# A nanobody interface on a Flavobacteriales CHAP domain

A lysine in a surface loop is the most distinctive residue of this site on the CHAP domain-containing protein from a Flavobacteriales bacterium. It places a positive charge beside a largely hydrophobic patch of helix and strand residues. The binder is a 116-residue nanobody, numbered sequentially along its chain and not by an antibody scheme. All structures here, and all verdicts on whether a swap strengthens, weakens or maintains binding, come from computation and not from measurement.

Target sequence: MSLSRIIEAAENHFNAYQKDCSGYLKKVAGDLFIDLPNYNANGLYDYLAGSPEWENLGKGQAGMTLAVVRAFEGLLVVAAKKESGHGHVAIIVGVEKDGTPLGYWGSIAGIGKKNARLTNSWAKKKFADISYYAYLGVLV

Starting nanobody: EVQLVESGGGLVQAGGSLRLFCAASGFTDRDGPTAWLRQAPGKRREWVALILSDDNKHYADSVKDRFTISRDNAKNTVSLQMNSLKPEDTAIYFCARQLEGGGVLWGQGTQVTVSS

In silico complex, binder last:
Amino acid sequence: MSLSRIIEAAENHFNAYQKDCSGYLKKVAGDLFIDLPNYNANGLYDYLAGSPEWENLGKGQAGMTLAVVRAFEGLLVVAAKKESGHGHVAIIVGVEKDGTPLGYWGSIAGIGKKNARLTNSWAKKKFADISYYAYLGVLV
Amino acid sequence: EVQLVESGGGLVQAGGSLRLFCAASGFTDRDGPTAWLRQAPGKRREWVALILSDDNKHYADSVKDRFTISRDNAKNTVSLQMNSLKPEDTAIYFCARQLEGGGVLWGQGTQVTVSS
């Protein structure tokens, strides 16, 4: 799988799902033949954290660096944060020169973003608690 | 039109060194995020090194302390100095540059073969 195919899937579903962060992720993953359960963002967070198919890349600065390089390797990469009420998920596809990830996401509270700085998805003060996961597809 | 061209690959004995070059043309930004990746036969492509800014460099654990990524903005090139090469470093090496509109442009790759 390539980053170009991931971006194409993200572009294809954006208009239909830009107000639905978990639905958007599930549709993009489905195009890539990656099955995600029908959970909201908090449920997807728990699923990703417990799944042997998904590599936990960690949090904070180290997690962001691994997220970017896994996306460059052509893996589907998800940034996720659990919240009381509604959590949030975003697809990581790139990086700015300053190390800020670039992503695609839908937003329940507003309009989602395409290829945008992750600081538009979460306030910078919340970045230490964002977790990153990459799809490996290996069940060993 | 934007282009990336890798060079500097070849055959080298274990313990030897090579320097790879990634020449970029057509980009409006000379210091955009750039990575080296490699693909060995029968394996998926794996990340080797990433350069974001001059001092913001990251390496895969398998090459840390042996490989050095560098940028020459005057020549619009990114290079990879590879020291203490091992047979497991044998692969096609690709440079990848993030595009301004999104996505990643790949070079055609350069073969590195490390004999034991």

In the starting model, binder Asp29 and Asp31 in CDR1 form salt bridges with that lysine, target Lys97. Binder Pro33, Leu52 and Gln98 gather around target Val95, while binder Ala35, Leu37, Trp47, Leu50 and His58 cover the helix running through target Thr65, Val69, Phe72 and Glu73. Binder Val104 rests against target Leu3 and Phe72.

Each design makes one swap in the nanobody and is compared with the reference, the best design up to that point. A swap is carried forward only when its design becomes the reference.

## CDR1 and the lysine loop

G32T is predicted to be harmless, with no clear gain, so the starting sequence remains the reference. Binder Gly32 only grazes target Lys97, and the threonine makes no lasting contact with the target. The position seems to accommodate a small branched side chain without putting it to use.

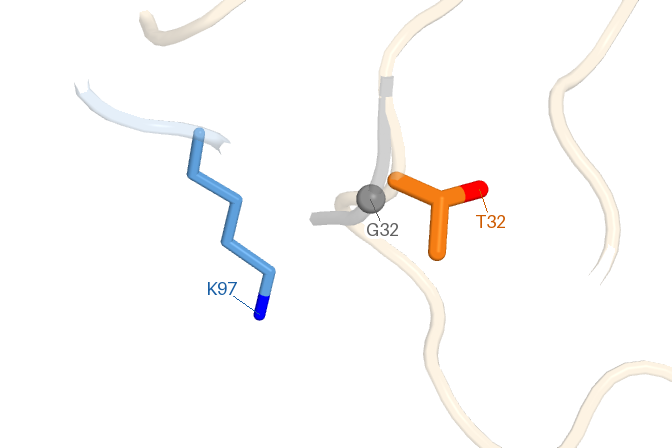
G32T is shown near target Lys97, with the old side chain in gray, the new one in orange and target residues in blue. Each close-up shows one of several predicted models, with close polar atoms joined by dashes; only those that persist from model to model count as bonds in the text.

D29A is expected to hurt badly. Binder Asp29 pairs with target Lys97 in the reference, whereas the alanine variant cannot be placed on the target with confidence. A methyl group has no charge to offer the lysine, and the result suggests that neighboring binder Asp31 cannot compensate for the missing carboxylate.

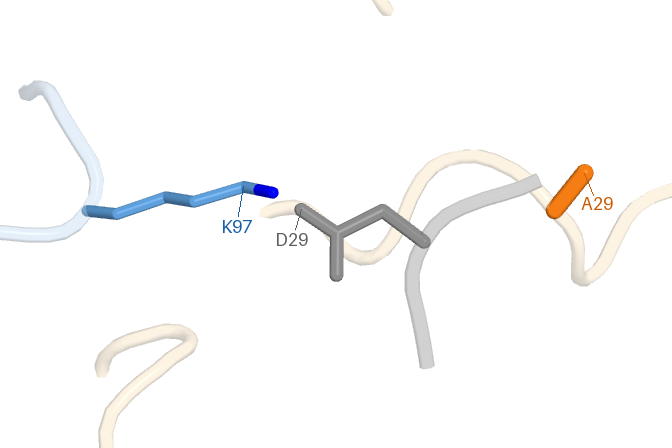
The D29A swap is drawn with target Lys97.

For P33E, the predicted effect is strongly negative. Binder Pro33 lies against target Val95, and with glutamate in its place no reliable binding mode emerges. Although Lys97 is nearby, an extra acid here brings no evident benefit. The likely cost is the loss of a compact, rigid ring that suits the nonpolar valine.

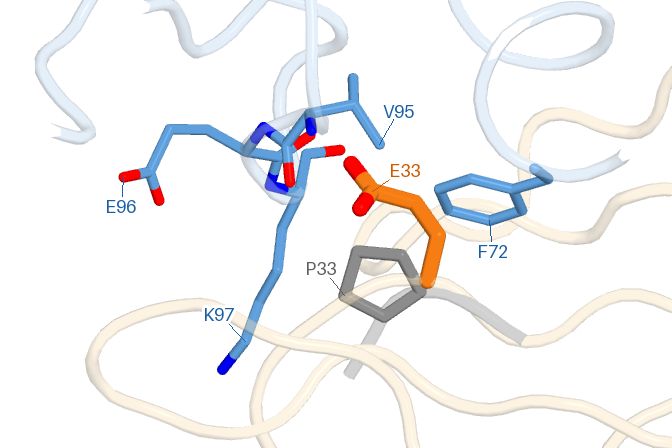
P33E is overlaid on the earlier design's pose, among target Phe72, Val95, Glu96 and Lys97.

T28D is predicted to be very helpful, and this design becomes the reference. Neither threonine nor aspartate at binder position 28 touches the target consistently, and binder Leu50 even loses its packing against target Val69. The contacts therefore do not explain the gain. Added negative charge on the loop facing Lys97, or a change in that loop's preferred shape, is a possible cause.

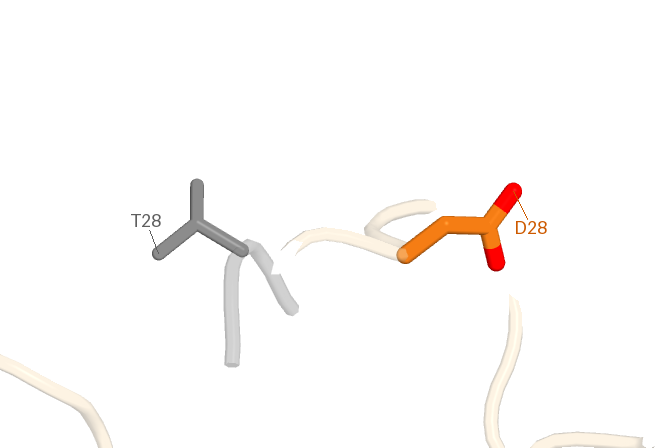
T28D is shown with the old binder overlaid on the new pose and no target residue close enough to be drawn.

## CDR2 between the helix and the loop

L50N is predicted to be very harmful. In the current reference, binder Leu50 only brushes target Thr65 and Phe72, yet the asparagine variant yields no trustworthy complex. Asparagine is similar to leucine in shape but ends in a polar amide, which may be poorly satisfied beside this mostly nonpolar helix face.

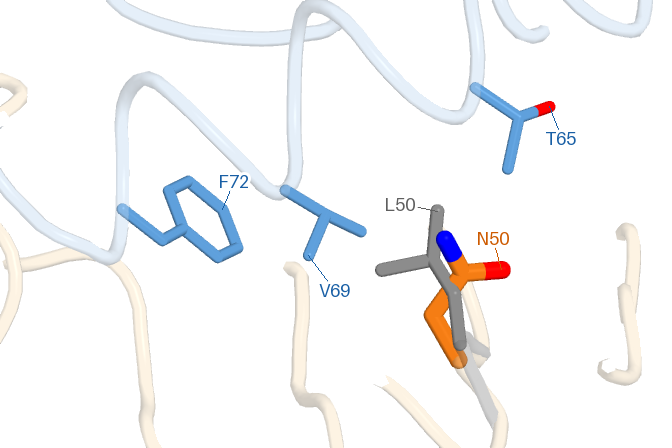
L50N is superimposed on the earlier design's pose beside target Thr65, Val69 and Phe72.

L50Q is also expected to hurt severely. Glutamine carries the amide farther out, but the leucine's light contacts with target Thr65 and Phe72 again give way to an uncertain placement of the binder. Leu50 may matter more than its contacts imply, perhaps by supporting the nanobody's own binding surface.

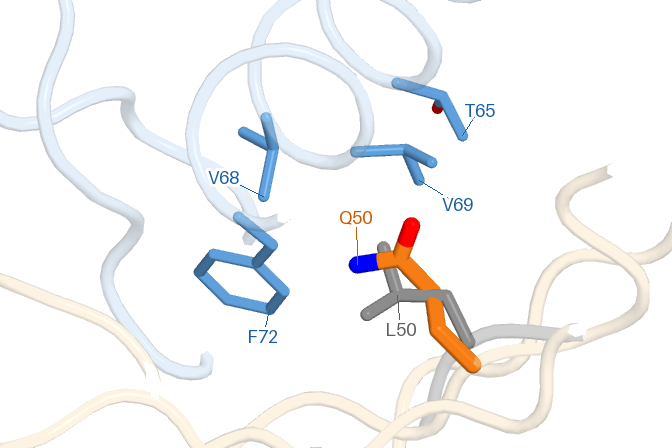
L50Q is superimposed on the earlier design's pose beside target Thr65, Val68, Val69 and Phe72.

S53G is expected to help, and it joins T28D in the reference. Binder Ser53 makes only glancing contact with target Lys97, whereas Gly53 forms a hydrogen bond with it, backbone to backbone. Adjacent binder Leu52 also gains packing against target Gly99. Removing the side chain plausibly lets CDR2 approach more closely, or adopt a backbone geometry that serine disfavors.

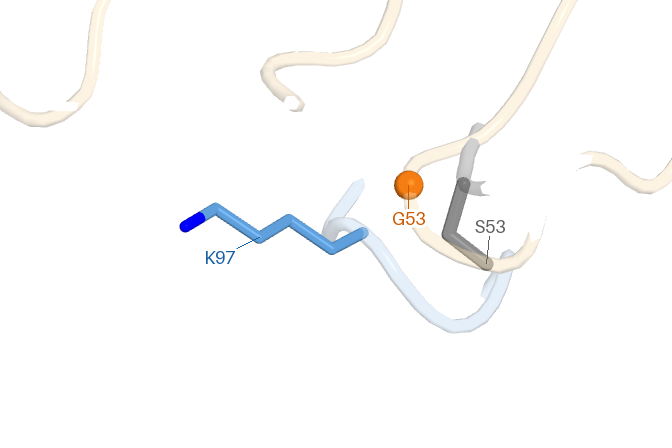
The S53G swap appears next to target Lys97.

## The strand around target Val95

The predicted effect of P33S is negative and large. Binder Pro33 now packs against both target Val95 and Lys97, while serine only skims Phe72, Val95 and Glu96. The Asp29 salt bridge to target Lys97 disappears, as do the packing of binder Leu37 on Phe72 and the backbone hydrogen bond from binder Trp47 to Glu73. Trp47 picks up target Thr65 and Leu66, and binder Asp54 bonds to the Lys97 backbone, but these contacts do not compensate. Such widespread changes suggest that the proline helps set how the whole nanobody sits.

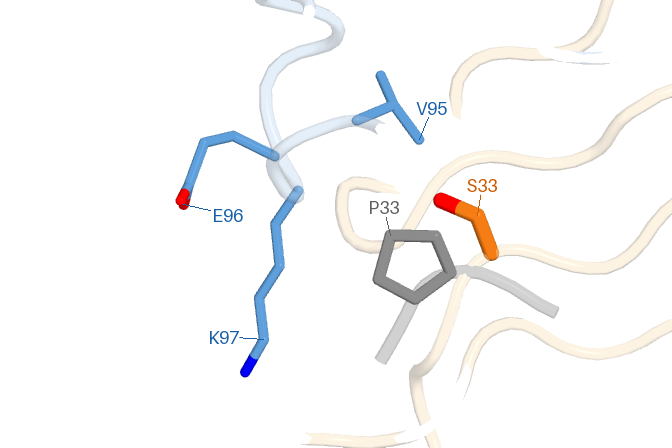
P33S is shown with target Val95, Glu96 and Lys97.

Q98P, in CDR3, is predicted to be very harmful. Binder Gln98 lies against target Gly94 and hydrogen bonds to the backbone of Val95. Proline packs on target Phe72 instead and has no polar group to offer the strand, so it appears to trade a specific, directional interaction for a less useful nonpolar one.

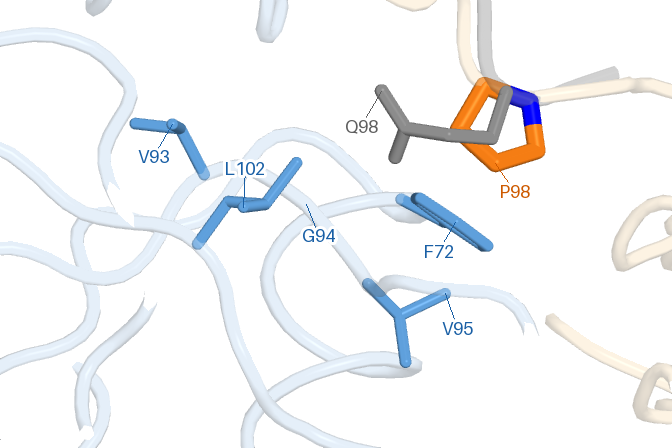
Q98P is drawn among target Phe72, Val93, Gly94, Val95 and Leu102.

Q98N is likewise expected to hurt a great deal. Asparagine keeps the contact with target Gly94 and hydrogen bonds to the backbones of both Val93 and Val95. Binder Asp29, Pro33 and Ala96 also gain packing, on target Lys97, Glu96 and Phe72 respectively. These contacts do not account for the decline. Taken with the proline result, it suggests that the position needs an amide at glutamine's particular reach.

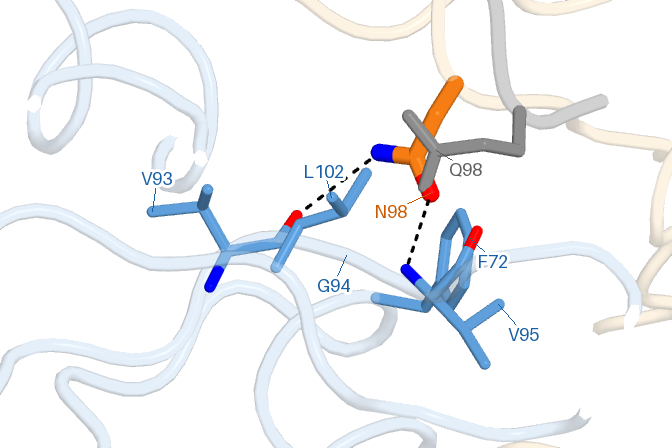
Q98N is drawn among target Phe72, Val93, Gly94, Val95 and Leu102.

## The helix face and the salt bridge

For L50V, the predicted effect is sharply negative. In the present reference, binder Leu50 once more packs against target Val69, but the valine variant has no dependable docked arrangement. Because valine is hydrophobic too, polarity alone cannot explain the results at this position. Leucine's combination of length, shape and nonpolar character probably matters.

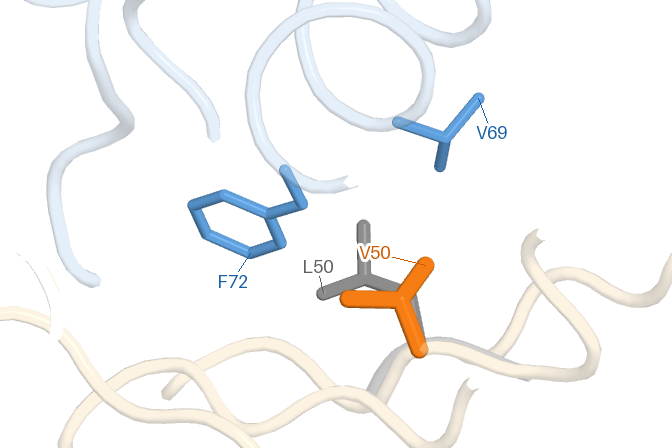
L50V is shown beside target Val69 and Phe72.

D29E is predicted to be harmful, though less so than the alanine swap was. Glutamate preserves the salt bridge with target Lys97, but other contacts shift. Binder Pro33 loses Lys97, Leu37 loses Phe72, and Trp47 loses its backbone hydrogen bond to Glu73. New contacts join binder Trp47 to target Thr65, His58 to Gln61, and Asp54 to the Lys97 backbone. The longer side chain seems to keep the charge pair at the expense of the surrounding fit.

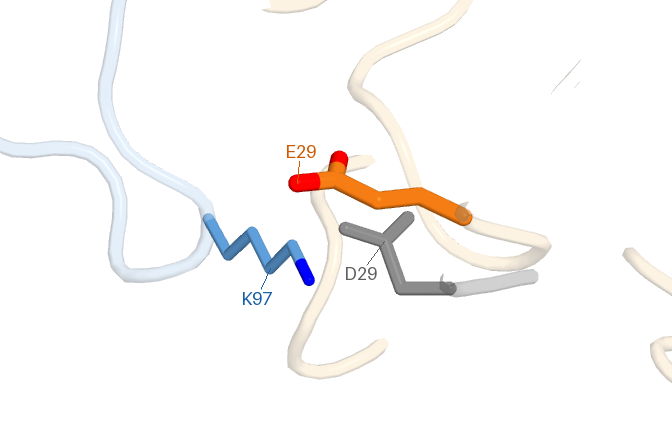
The D29E swap is drawn with target Lys97.

## CDR3 and the hydrophobic patch

G103L is predicted to be harmless but no improvement, and it is not retained. Binder Gly103 makes marginal contact with target Ile7, and leucine establishes no steady contact at all. A hydrophobic side chain apparently adds little here, even with a nonpolar target residue nearby.

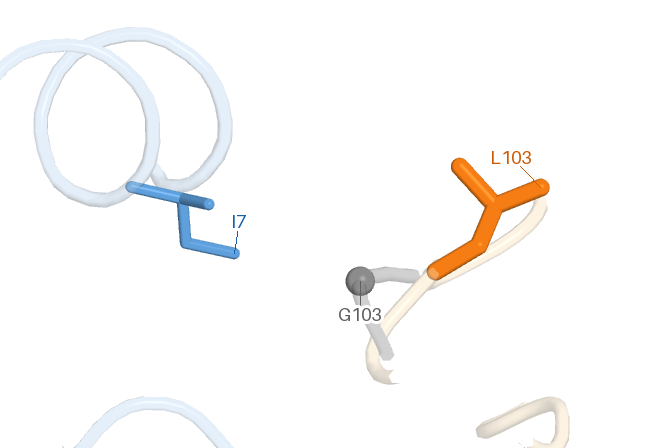
G103L appears near target Ile7.

G102P is expected to help, and it enters the reference alongside T28D and S53G. Binder Gly102 only just reaches target Asn115, whereas proline packs against both Asn115 and Ile7. The ring supplies nonpolar surface where there was no side chain, and it may also stiffen a glycine-rich stretch of CDR3.

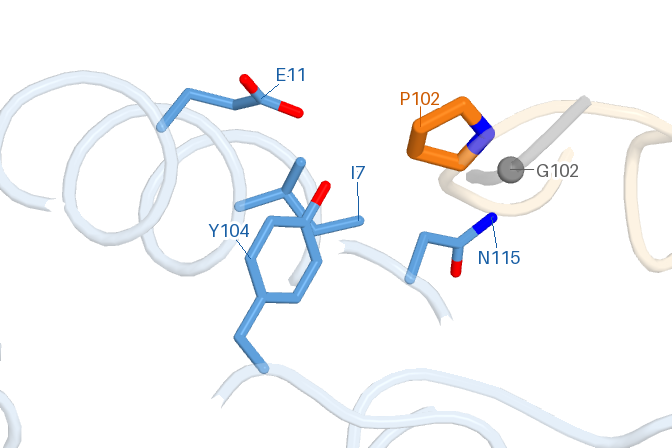
G102P is shown with target Ile7, Glu11, Tyr104 and Asn115.

P33L is predicted to be highly harmful. Leucine keeps the proline's contact with target Val95 and reaches Phe72, but gives up Lys97. In CDR2, binder Gly53 loses its backbone hydrogen bond to Lys97 and Leu52 loses target Gly99. Binder Asp54 bonds to the Lys97 backbone instead, and Gln98 gains packing on Phe72. With acidic, small polar and hydrophobic replacements all faring poorly, proline's ring shape and backbone constraint are the likeliest requirements.

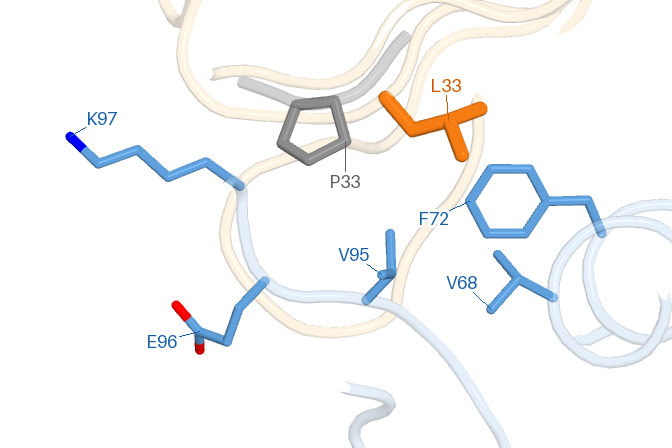
P33L is drawn among target Val68, Phe72, Val95, Glu96 and Lys97.

V104R is expected to hurt substantially. Like the binder's valine, arginine packs on target Leu3 and Phe72, and it adds a hydrogen bond to the backbone of target Val93. Binder Leu50 and Ala96 also gain contact with Phe72. The contacts alone do not explain the loss, but placing a charged group in this nonpolar patch may cost more than the hydrogen bond returns.

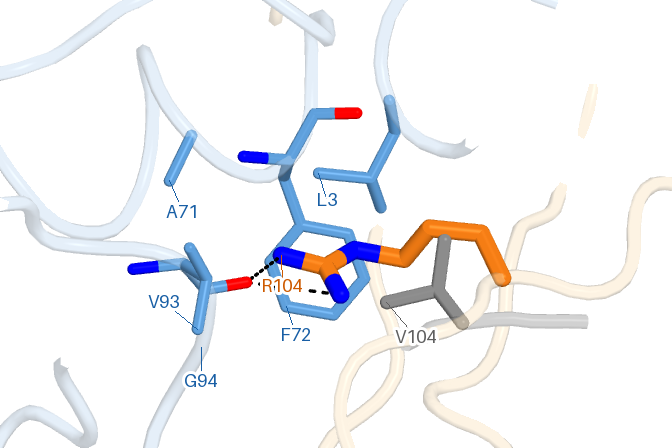
V104R is drawn among target Leu3, Ala71, Phe72, Val93 and Gly94.

## The resulting complex

The best design is T28D+S53G+G102P, which is predicted to bind much better than the starting nanobody and has a confidently modelled interface. Its model also shows a salt bridge between binder Arg44 and target Glu73 that is absent at the start and cannot be assigned to any one swap.

Final nanobody: EVQLVESGGGLVQAGGSLRLFCAASGFDDRDGPTAWLRQAPGKRREWVALILGDDNKHYADSVKDRFTISRDNAKNTVSLQMNSLKPEDTAIYFCARQLEGPGVLWGQGTQVTVSS

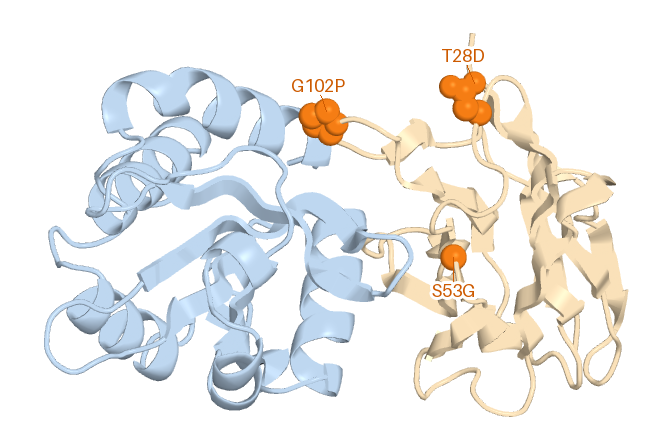
The whole final complex is shown with the target in pale blue, the binder in pale orange and the side chains that differ from the start as orange spheres.

## What the target favors

At target Lys97, the predictions favor short acidic side chains, with Asp29 and Asp31 forming the salt bridges, and a glycine at binder position 53 that meets the lysine's backbone. Aspartate at position 28 is strongly favored despite making no steady contact. Along the Val95 strand, the preferred partners are Pro33 for compact packing and Gln98 for a backbone hydrogen bond.

On the nonpolar surface formed by target Leu3, Ile7, Val69 and Phe72, the predictions favor binder Leu50, Pro102 and Val104. Binder Ala35, Leu37, Arg44, Trp47, Leu52 and His58 complete the modelled interface, although no swap tests them. Positions 32 and 103 tolerate the replacements tried but gain nothing from them.

The predictions argue against removing or lengthening the acid at position 29, replacing Pro33, putting an amide or a shorter hydrophobe at 50, shortening Gln98 or exchanging it for proline, and introducing arginine at 104. Extra contacts are not a sufficient guide, since Q98N and V104R both add hydrogen bonds and are still expected to weaken binding greatly.